# Shaping an antibody interface against CutA

A protein surface rich in carboxylates, amides and histidines is already well served by water. To bind it, an antibody must replace the hydrogen bonds it displaces, accommodate the charges and find what little nonpolar surface there is. This was the problem posed by a site of helices and loops on the divalent-cation tolerance protein CutA from Pseudoalteromonas.

Target sequence: MQLNEHTLGSKLSFDTIWAQRNSRQNTMSTPYRLVMTTCDSKDNAKHIAAHLVLNKLAACVNILPQLESIYMWQGEVTQSDEFKLLIKTKSALVNDVIEVIQTEHSYDVPEVQVIEITDGAQQYFNWMEEVLN

Starting antibody Fv: VH: QVQLVQSGAEVKKPGSSVKVSCKASGYSISDQAMHWVRQAPGQGLEWIGYIFYSRGRAEYNQNFKDKATITADESTNTAYMELSSLRSEDTAFYFCARIKPANSYWGQGTTVTVSS VL: DIQLTQSPSSLSASVGDRVTMSCKSSQSLLLPVINLNYLAWYQQKPGKAPKLLIYWASSLESGVPSRFSGSGSGTDFTLTISSLQPEDIATYYCHQHYSGHTFGGGTKLEIK

The two are predicted to dock like this:
């Protein structure tokens, strides 16, 4: 029996595979994106969310109610109640998502940020790909 | 504040073309849709199409796809609508507008008169 | 294509009257999953651009007097002016953006 060959080979192969996997995860992003925007009304948030999902531009949109936003506005620290949209999409659709937000948002200059998704559950990503354009 | 200012009235002969301008202030036209709407004398409003410059998108009402061309110039913050092969039934007011579900801003309108 | 039919085509009323006008859609403008009606009302005075009054069928645009209200759902919508004022002389259009963009034929409102 060649236990020493199997033990040494497994350890070195495992360490090598682990290093390559970790390097890939640390330096590469997935094709998936989280787009965020903030609305002043639930109806506008629901409209944008429905528009995105129905046109297969987003797999899912979370609407987070009752945010308190604190910010500087016209020289004053201001508080307002808002809604946050978390939009799950892919990189190829991000420009279309931004266009929908800009056209359908009640604000003249809406908040829009795009965040890279670096890792996640593969079955969830598979589902996203199935429902997206 | 958002303001849309259109070019002046036009009188044109059948078969010619016209180009109406719409200069925006208070926001950048490159990141918003600009719509065009016409209103024939004594008639209602009819949507022509829109442009979204930064996304390279223009969409048209089917009735206008061979009649209207919508363009924009980011450097002057101005949208344009050109109508070709003018006929008397193209006589109308033409509006540019920034239309959102919860708000809209409209230009003052441009009269285009097509007559012999 | 969605057709919007407004009635009456013209309407005459006295200052202080309650005024109603109708907009009927050839298909439902309600998106049930989010419970929103894709119907707006515009006011247009002679020689001027349209001005948004009501969106989502019943939400009042900022700066619009509270005497204006919108109601209805699905295919049948109503604009109401609770106490008509002289400055309300205009043509009123309904507008849908459920699918594409369509305006109604208008209701012309005059003062007696």
């Amino acid at each position: 029996m060649q236990l020493n060959e199997h033990t040494l080979g497994s350890k070195l192969s495992f360490d090598t595979i682990w290093a390559q996997r970790n390097s890939r995860q640390n330096t590469m992003s997935t094709p998936y994106r989280l787009v965020m925007t903030t609305c002043d009304s639930k109806d506008n948030a629901k409209h944008i969310a429905a528009h995105l999902v129905l046109n297969k531009l987003a797999a899912c949109v979370n609407i987070l109610p009752q945010l308190e936003s604190i910010y500087m506005w016209q020289g004053e620290v201001t508080q307002s109640d808002e809604f946050k949209l978390l939009i799950k999409t892919k990189s190829a659709l991000v420009n279309d998502v931004i266009e929908v937000i800009q056209t359908e948002h009640s604000y003249d200059v809406p908040e829009v940020q795009v965040i890279e998704i670096t890792d996640g559950a593969q079955q969830y990503f598979n589902w996203m790909e199935e429902v997206l354009n | 504040q958002v303001q849309l200012v259109q070019s002046g009235a036009e009188v044109k002969k059948p078969g010619s073309s016209v180009k109406v301008s719409c200069k925006a202030s208070g926001y950048s036209i490159s990141d918003q849709a600009m719509h065009w709407v016409r209103q024939a004398p004594g008639q209602g409003l009819e949507w022509i199409g829109y442009i979204f410059y930064s996304r390279g998108r223009a969409e048209y009402n089917q009735n206008f796809k061979d009649k209207a061309t919508i363009t924009a110039d980011e450097s002057t913050n101005t949208a344009y609508m050109e109508l070709s092969s003018l006929r008397s039934e193209d006589t109308a007011f033409y509006f540019c507008a920034r239309i959102k579900p919860a708000n809209s801003y409209w230009g003052q309108g441009t009269t285009v008169t097509v007559s012999s | 294509d969605i057709q919007l039919t407004q009635s009456p085509s013209s309407l005459s009323a006295s200052v202080g009257d309650r005024v109603t006008m109708s907009c009927k859609s050839s298909q439902s403008l309600l998106l049930p999953v989010i419970n929103l009606n894709y119907l707006a009302w515009y006011q247009q005075k002679p020689g001027k651009a349209p001005k948004l009054l009501i969106y989502w069928a019943s939400s009042l645009e900022s700066g619009v007097p509270s005497r204006f209200s919108g109601s209805g759902s699905g295919t049948d919508f109503t604009l109401t002016i609770s106490s008509l004022q002289p400055e309300d002389i205009a043509t009123y259009y309904c507008h849908q953006h459920y699918s594409g963009h369509t305006f109604g034929g208008g209701t012309k409102l005059e003062i007696k």

The prefixes H: and L: mark the antibody's heavy and light chains, and residues without a prefix belong to CutA. Numbering is sequential along each chain. All structures and effects on binding came from computation, and none was measured. Each round was built on, and compared with, the current lead, meaning the best design up to that point.

## CDR-H2 and the helix around Glu99

Round 1 made the change H:Y50F, which was computed to be neutral. H:Tyr50 had only grazed Glu99, and phenylalanine, lacking the hydroxyl, made no lasting contact. A hydrogen bond from H:Arg55 to Asn95 also disappeared, so neither interaction appeared to matter much. The starting design remained the current lead.

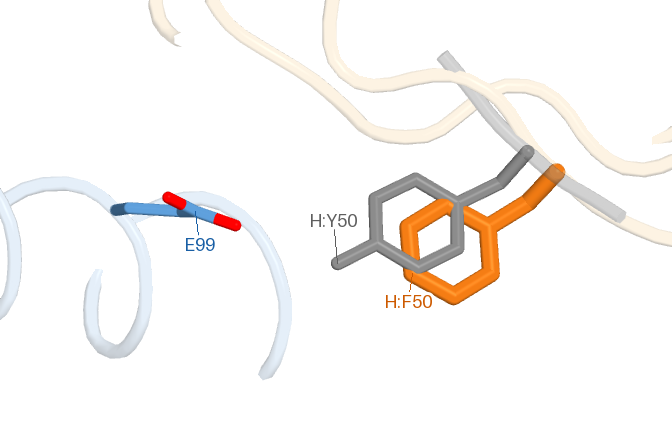
H:Y50F beside Glu99, with the old side chain in gray, the new one in orange and the target in blue. Here and below, any dashes link polar atoms that lie close in one sampled model; the discussion ignores those that don't recur across predictions.

Round 2 reversed a charge with H:R55E, and this too was computed to be neutral. Arginine had hydrogen-bonded to Asn95 and rested against Asn95, Ile98 and Glu99. Glutamate kept only the contact with Glu99, bringing two negative charges together. H:Phe52 also lost its contact with Gln102, and H:Arg57 its salt bridge to Asp96 and its packing against Glu99. The contacts did not explain why all this cost so little.

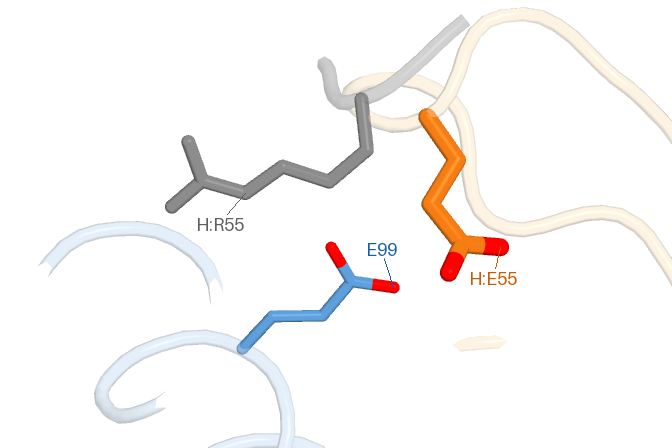
H:R55E near Glu99, with the old binder superimposed on the new pose.

In round 3, the conservative change H:R55K made no appreciable difference to predicted binding. Lysine exchanged the contacts with Asn95 and Ile98 for salt bridges to Asp96 and Glu99, while H:Arg57 stopped packing against Glu99. Since opposite charges had fared alike, charge at this position seemed to count for little. Neither change was kept.

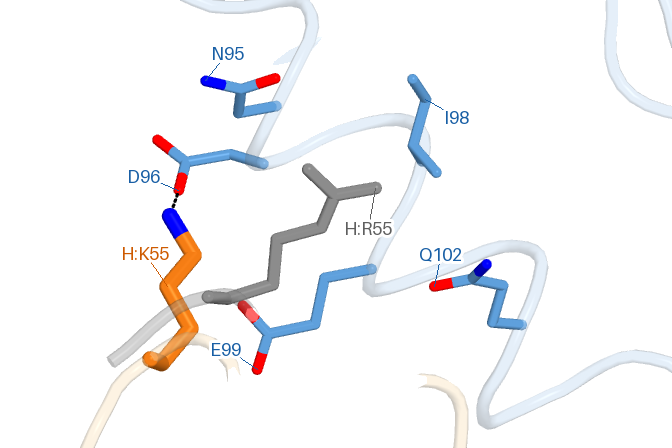
H:R55K with Asn95, Asp96, Ile98, Glu99 and Gln102.

H:F52H, in round 4, was computed to be neutral and was set aside. Phenylalanine had lain across Glu99, Gln102 and Thr103. The smaller, polar histidine ring stayed against Glu99 and hydrogen-bonded to Gln102, while H:Arg55 lost contact with Ile98. The new bond may have offset the reduced packing.

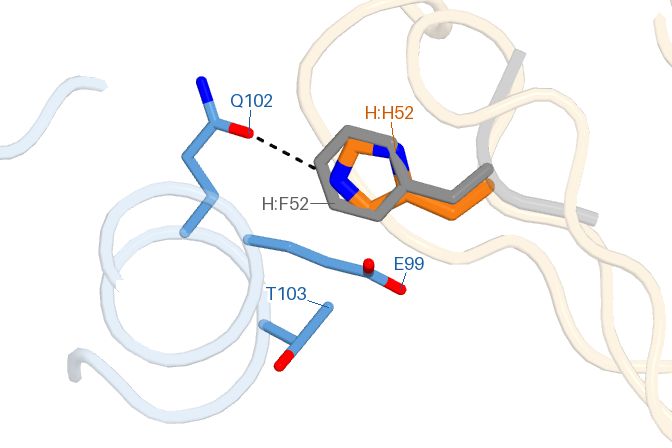
H:F52H with Glu99, Gln102 and Thr103.

## CDR-L1 and the helix around His47

Round 5 removed a single hydroxyl with L:Y38F, a change computed to be strongly unfavorable. Tyrosine had both packed against His47 and hydrogen-bonded to it, whereas phenylalanine preserved only the packing. With no other contact lost, the hydrogen bond was the likely cause. A histidine shielded from water by an interface generally needs a polar partner in return.

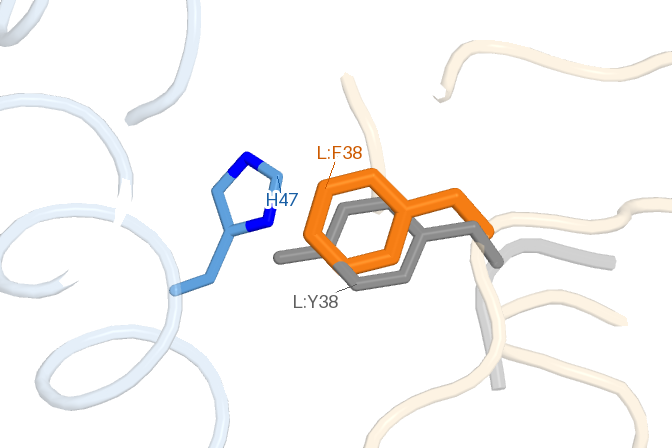
L:Y38F beside His47.

For L:I34Y in round 6, the computed effect was also strongly unfavorable. Isoleucine had fitted against Lys46 and Ala50, with its backbone hydrogen-bonded to Lys46. The tyrosine variant could not be placed reliably on the target, so its contacts were unknown. One possibility was that the long aromatic side chain did not fit where a compact aliphatic one had.

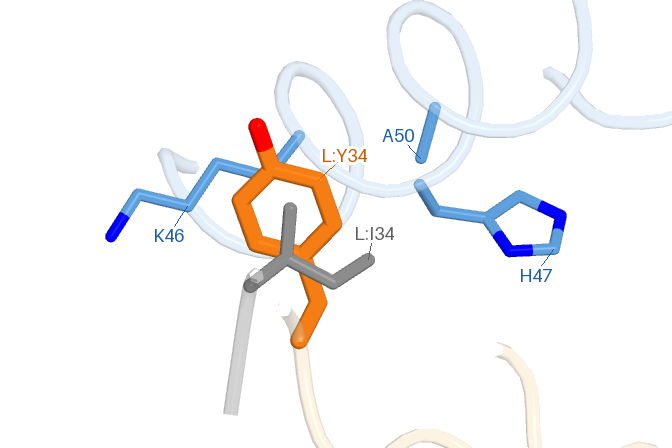
L:I34Y with Lys46, His47 and Ala50.

## CDR-H3 and the surrounding loops

Round 7 combined H:D31Q, H:P101N and L:W56T, and the set was computed to be highly unfavorable. In the current lead, H:Asp31 of CDR-H1 lay against Gln102, H:Pro101 of CDR-H3 against His47 and Glu104, and L:Trp56 of CDR-L2 against His47. The variant gave no dependable model of the complex. Stripping two rings from around His47 was a plausible cause, but no single change could be blamed.

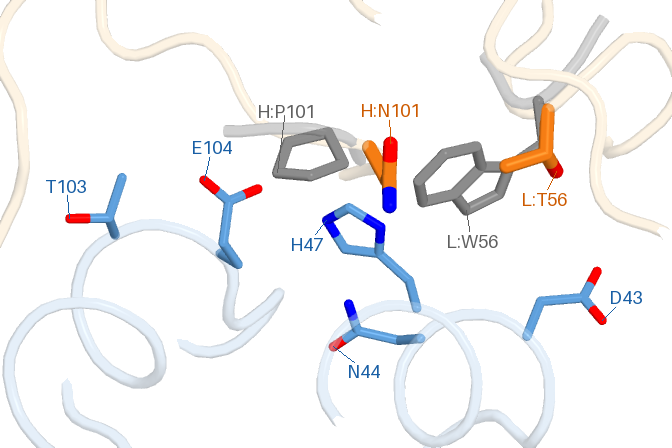
H:P101N and L:W56T with Asp43, Asn44, His47, Thr103 and Glu104.

Together, H:Q32N, L:S59K and L:H97F were computed to be neutral in round 8. H:Gln32 in CDR-H1 had hydrogen-bonded to the backbones of Gln102 and Asp108, which the shorter asparagine scarcely reached. L:Ser59 in CDR-L2 had no stable contact, L:His97 in CDR-L3 only brushed His47 and Glu104, and neither replacement engaged the target. Among several shifts elsewhere, H:Pro101 left His47 and H:Lys100 gained a bond to the Tyr107 backbone. Gains and losses may have balanced.

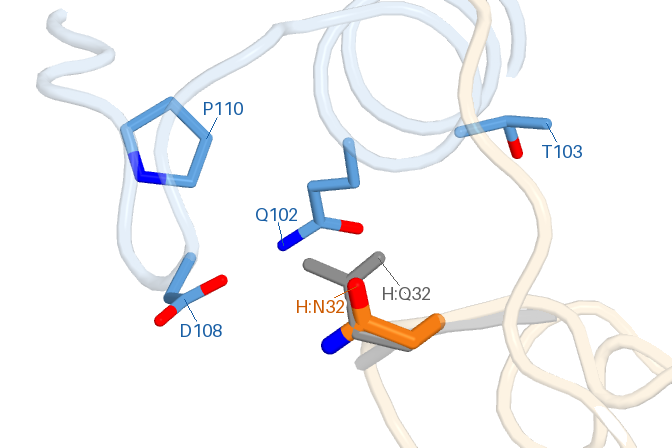
H:Q32N with Gln102, Thr103, Asp108 and Pro110.

Round 9 introduced H:F52G, H:R98K and L:L31E, with a strongly unfavorable computed result. Glycine removed the ring that had covered Glu99, Gln102 and Thr103, and nearby H:Arg55 lost several contacts. In CDR-L1, glutamate hardly met Leu54, where L:Leu31 had made a hydrophobic contact. In CDR-H3, lysine preserved the salt bridge from H:Arg98 to Asp108. The loss of two nonpolar side chains was therefore the likelier explanation, and a few new contacts elsewhere did not make up for it.

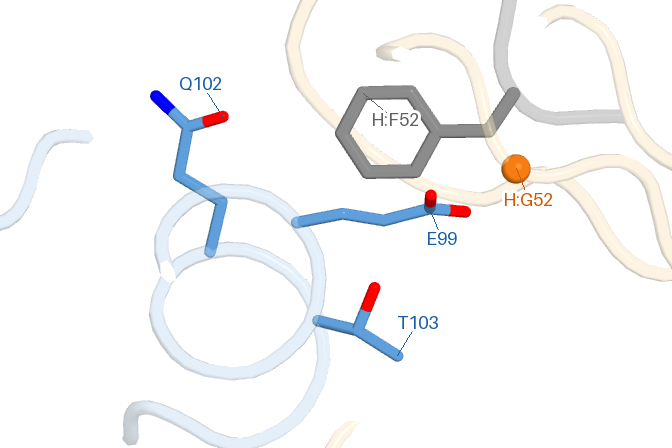
H:F52G with Glu99, Gln102 and Thr103.

The changes of round 10, H:R55H, H:N103Y and L:Y38W, were computed to be very unfavorable. H:His55 kept none of the arginine's contacts. In CDR-H3, H:Tyr103 gave up the asparagine's bond to the Ser106 backbone, instead packing against Ser106 and Asp108 and bonding to the latter. L:Trp38 lay against His47 and His51 without the tyrosine's hydrogen bond. That loss echoed round 5, although L:Trp56 now bonded to His47 and the three effects could not be separated. The starting design was still the current lead.

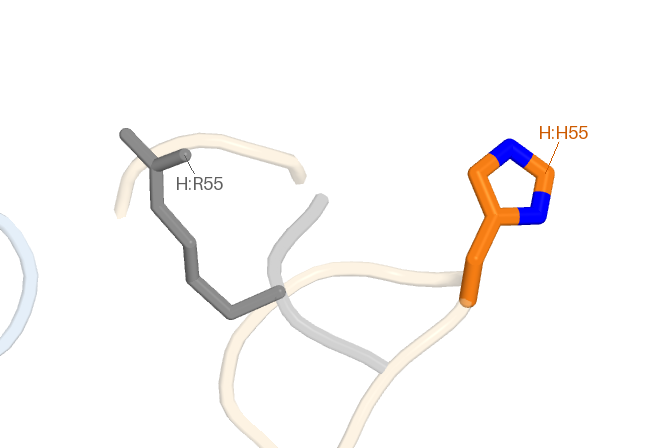
H:R55H, with the old binder superimposed on the new pose and no target residue near enough to draw.

## The heavy chain along Glu99 to Glu104

Round 11 placed H:A33K in CDR-H1, a change computed to be favorable. Alanine had only just reached Thr103. Lysine packed against that residue and formed a salt bridge with Glu104, as suits a side chain with a nonpolar stem and a charged tip. These gains apparently outweighed the contacts lost between H:Phe52 and Gln102 and between H:Arg55 and both Asn95 and Ile98. The variant became the current lead.

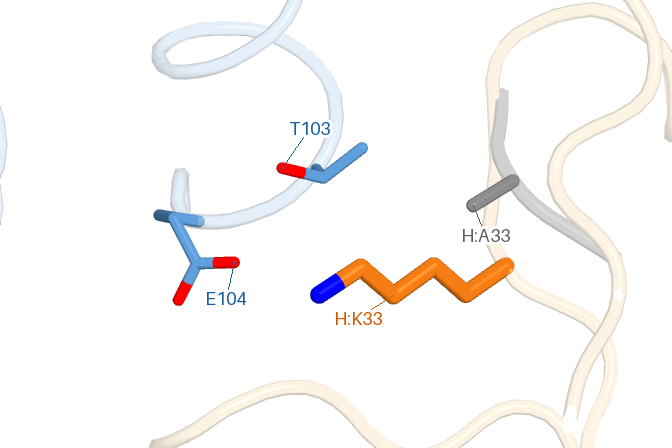
H:A33K with Thr103 and Glu104.

On that background, H:R55S was computed to be favorable in round 12. The arginine had by then been packing against Glu99 and forming a salt bridge with it, and serine replaced both interactions with a hydrogen bond to the same residue. The contacts alone did not account for the gain, though a short side chain may have cost less to immobilize. H:R55S was carried forward with H:A33K.

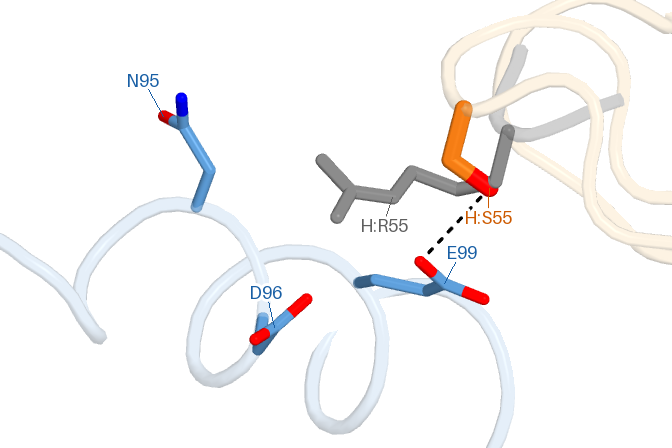
H:R55S with Asn95, Asp96 and Glu99.

Round 13 brought H:M34Q, H:F52L and H:A58T, which were jointly computed to be neutral and were not retained. Leucine covered Glu99 and Thr103 as phenylalanine had, suggesting that an aromatic ring was unnecessary. The other two positions, in CDR-H1 and CDR-H2, had no persistent contact before or after. Elsewhere, gains included hydrogen bonds to Gln102 and Glu99, and losses included the salt bridge from H:Arg57 to Asp96.

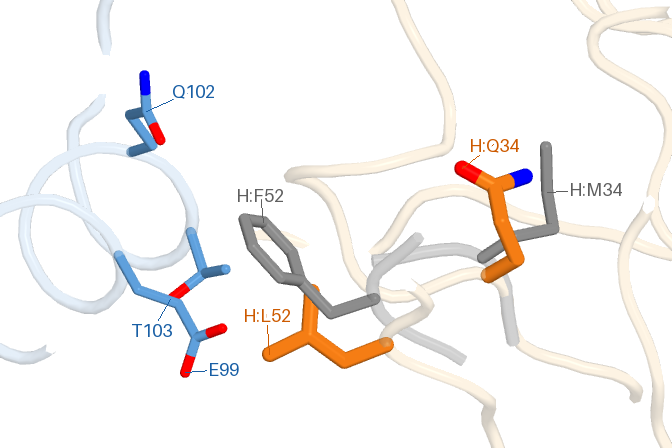
H:F52L and H:M34Q with Glu99, Gln102 and Thr103.

H:Y53A, in round 14, left predicted binding about the same. Neither tyrosine nor alanine at this CDR-H2 position held a contact with CutA, which probably explained why so large a side chain was dispensable. The current lead kept its tyrosine.

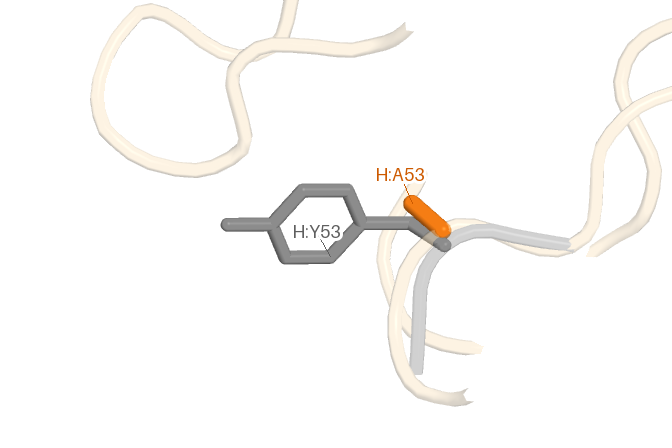
H:Y53A, with no target residue near enough to draw.

## The flanks of the site

Round 15 combined H:F52L, H:R57K and H:A102E, and the result was computed to be favorable. In CDR-H2, leucine again covered Glu99 and Thr103, while lysine kept the arginine's salt bridge to Glu99 but not the one to Asp96. In CDR-H3, H:Ala102 had merely skimmed Ser106. Glutamate hydrogen-bonded to Ser41, Ser106 and the backbone of Asn44, and also packed against Asn44, despite lying near the like charge of Asp40. L:Trp56 gained a contact with Asp43.

A carboxylate can accept several hydrogen bonds at once, and this new network was the most plausible source of the gain. H:A102E was never tested alone, however. All three changes entered the current lead.

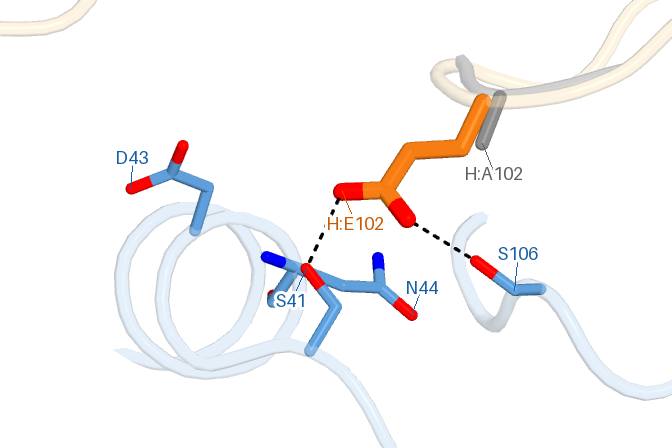
H:A102E with Ser41, Asp43, Asn44 and Ser106.

In round 16, L:L31G was computed to be unfavorable. The CDR-L1 leucine had rested against Leu54, and glycine offered no side chain to take its place. L:Pro32 picked up a contact with Leu54 but seemed an incomplete substitute, and glycine may also have loosened the loop. The change was discarded.

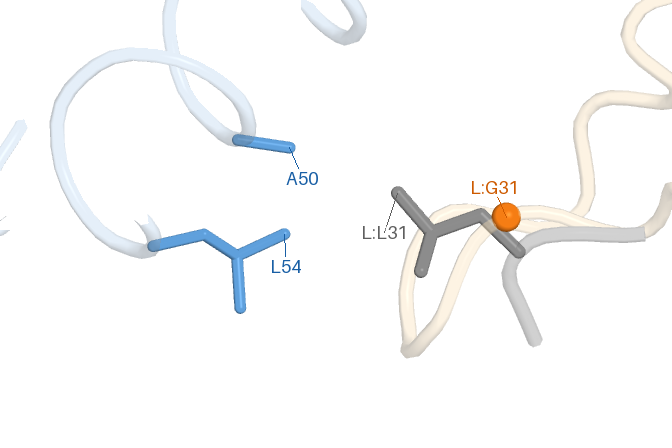
L:L31G with Ala50 and Leu54.

## The interface as a whole

The best design was that of round 15, carrying H:A33K, H:F52L, H:R55S, H:R57K and H:A102E with an unchanged light chain. It was computed to be far more favorable than the start, and its interface was modelled with confidence.

Final antibody Fv: VH: QVQLVQSGAEVKKPGSSVKVSCKASGYSISDQKMHWVRQAPGQGLEWIGYILYSSGKAEYNQNFKDKATITADESTNTAYMELSSLRSEDTAFYFCARIKPENSYWGQGTTVTVSS VL: DIQLTQSPSSLSASVGDRVTMSCKSSQSLLLPVINLNYLAWYQQKPGKAPKLLIYWASSLESGVPSRFSGSGSGTDFTLTISSLQPEDIATYYCHQHYSGHTFGGGTKLEIK

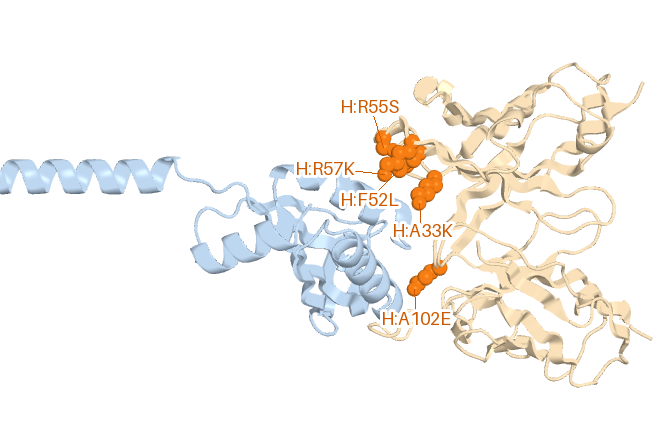
The whole final complex, with CutA in pale blue, the antibody in pale orange and the side chains that differ from the start as orange spheres.

On the light chain, the predictions favored close packing along the His47 helix. The clearest preferences were a hydrogen-bonding L:Tyr38 at His47, a compact aliphatic L:Ile34 at Lys46 and Ala50, and a hydrophobic L:Leu31 at Leu54. L:Leu36, L:Trp56 and H:Pro101 completed the packing around His47.

On the heavy chain, they favored a long cationic side chain, H:Lys33, reaching Glu104 and, with that in place, a small polar H:Ser55. The best design also paired H:Lys57 with Glu99 and H:Arg98 with Asp108, covered Glu99 and Thr103 with H:Leu52, and offered H:Glu102 as an acceptor to Ser41, Asn44 and Ser106. H:Gln32, H:Lys100 and H:Asn103 bonded to the target's backbone, although their individual contributions were not isolated.

The predictions argued against removing the hydroxyl of L:Tyr38, replacing L:Ile34 with a bulky tyrosine or deleting the side chain of L:Leu31. Less directly, they cautioned against glycine in place of H:Leu52 and against small polar replacements for the rings around His47. Although the site was acidic, they favored well-placed hydrogen bonds and packing over positive charge for its own sake.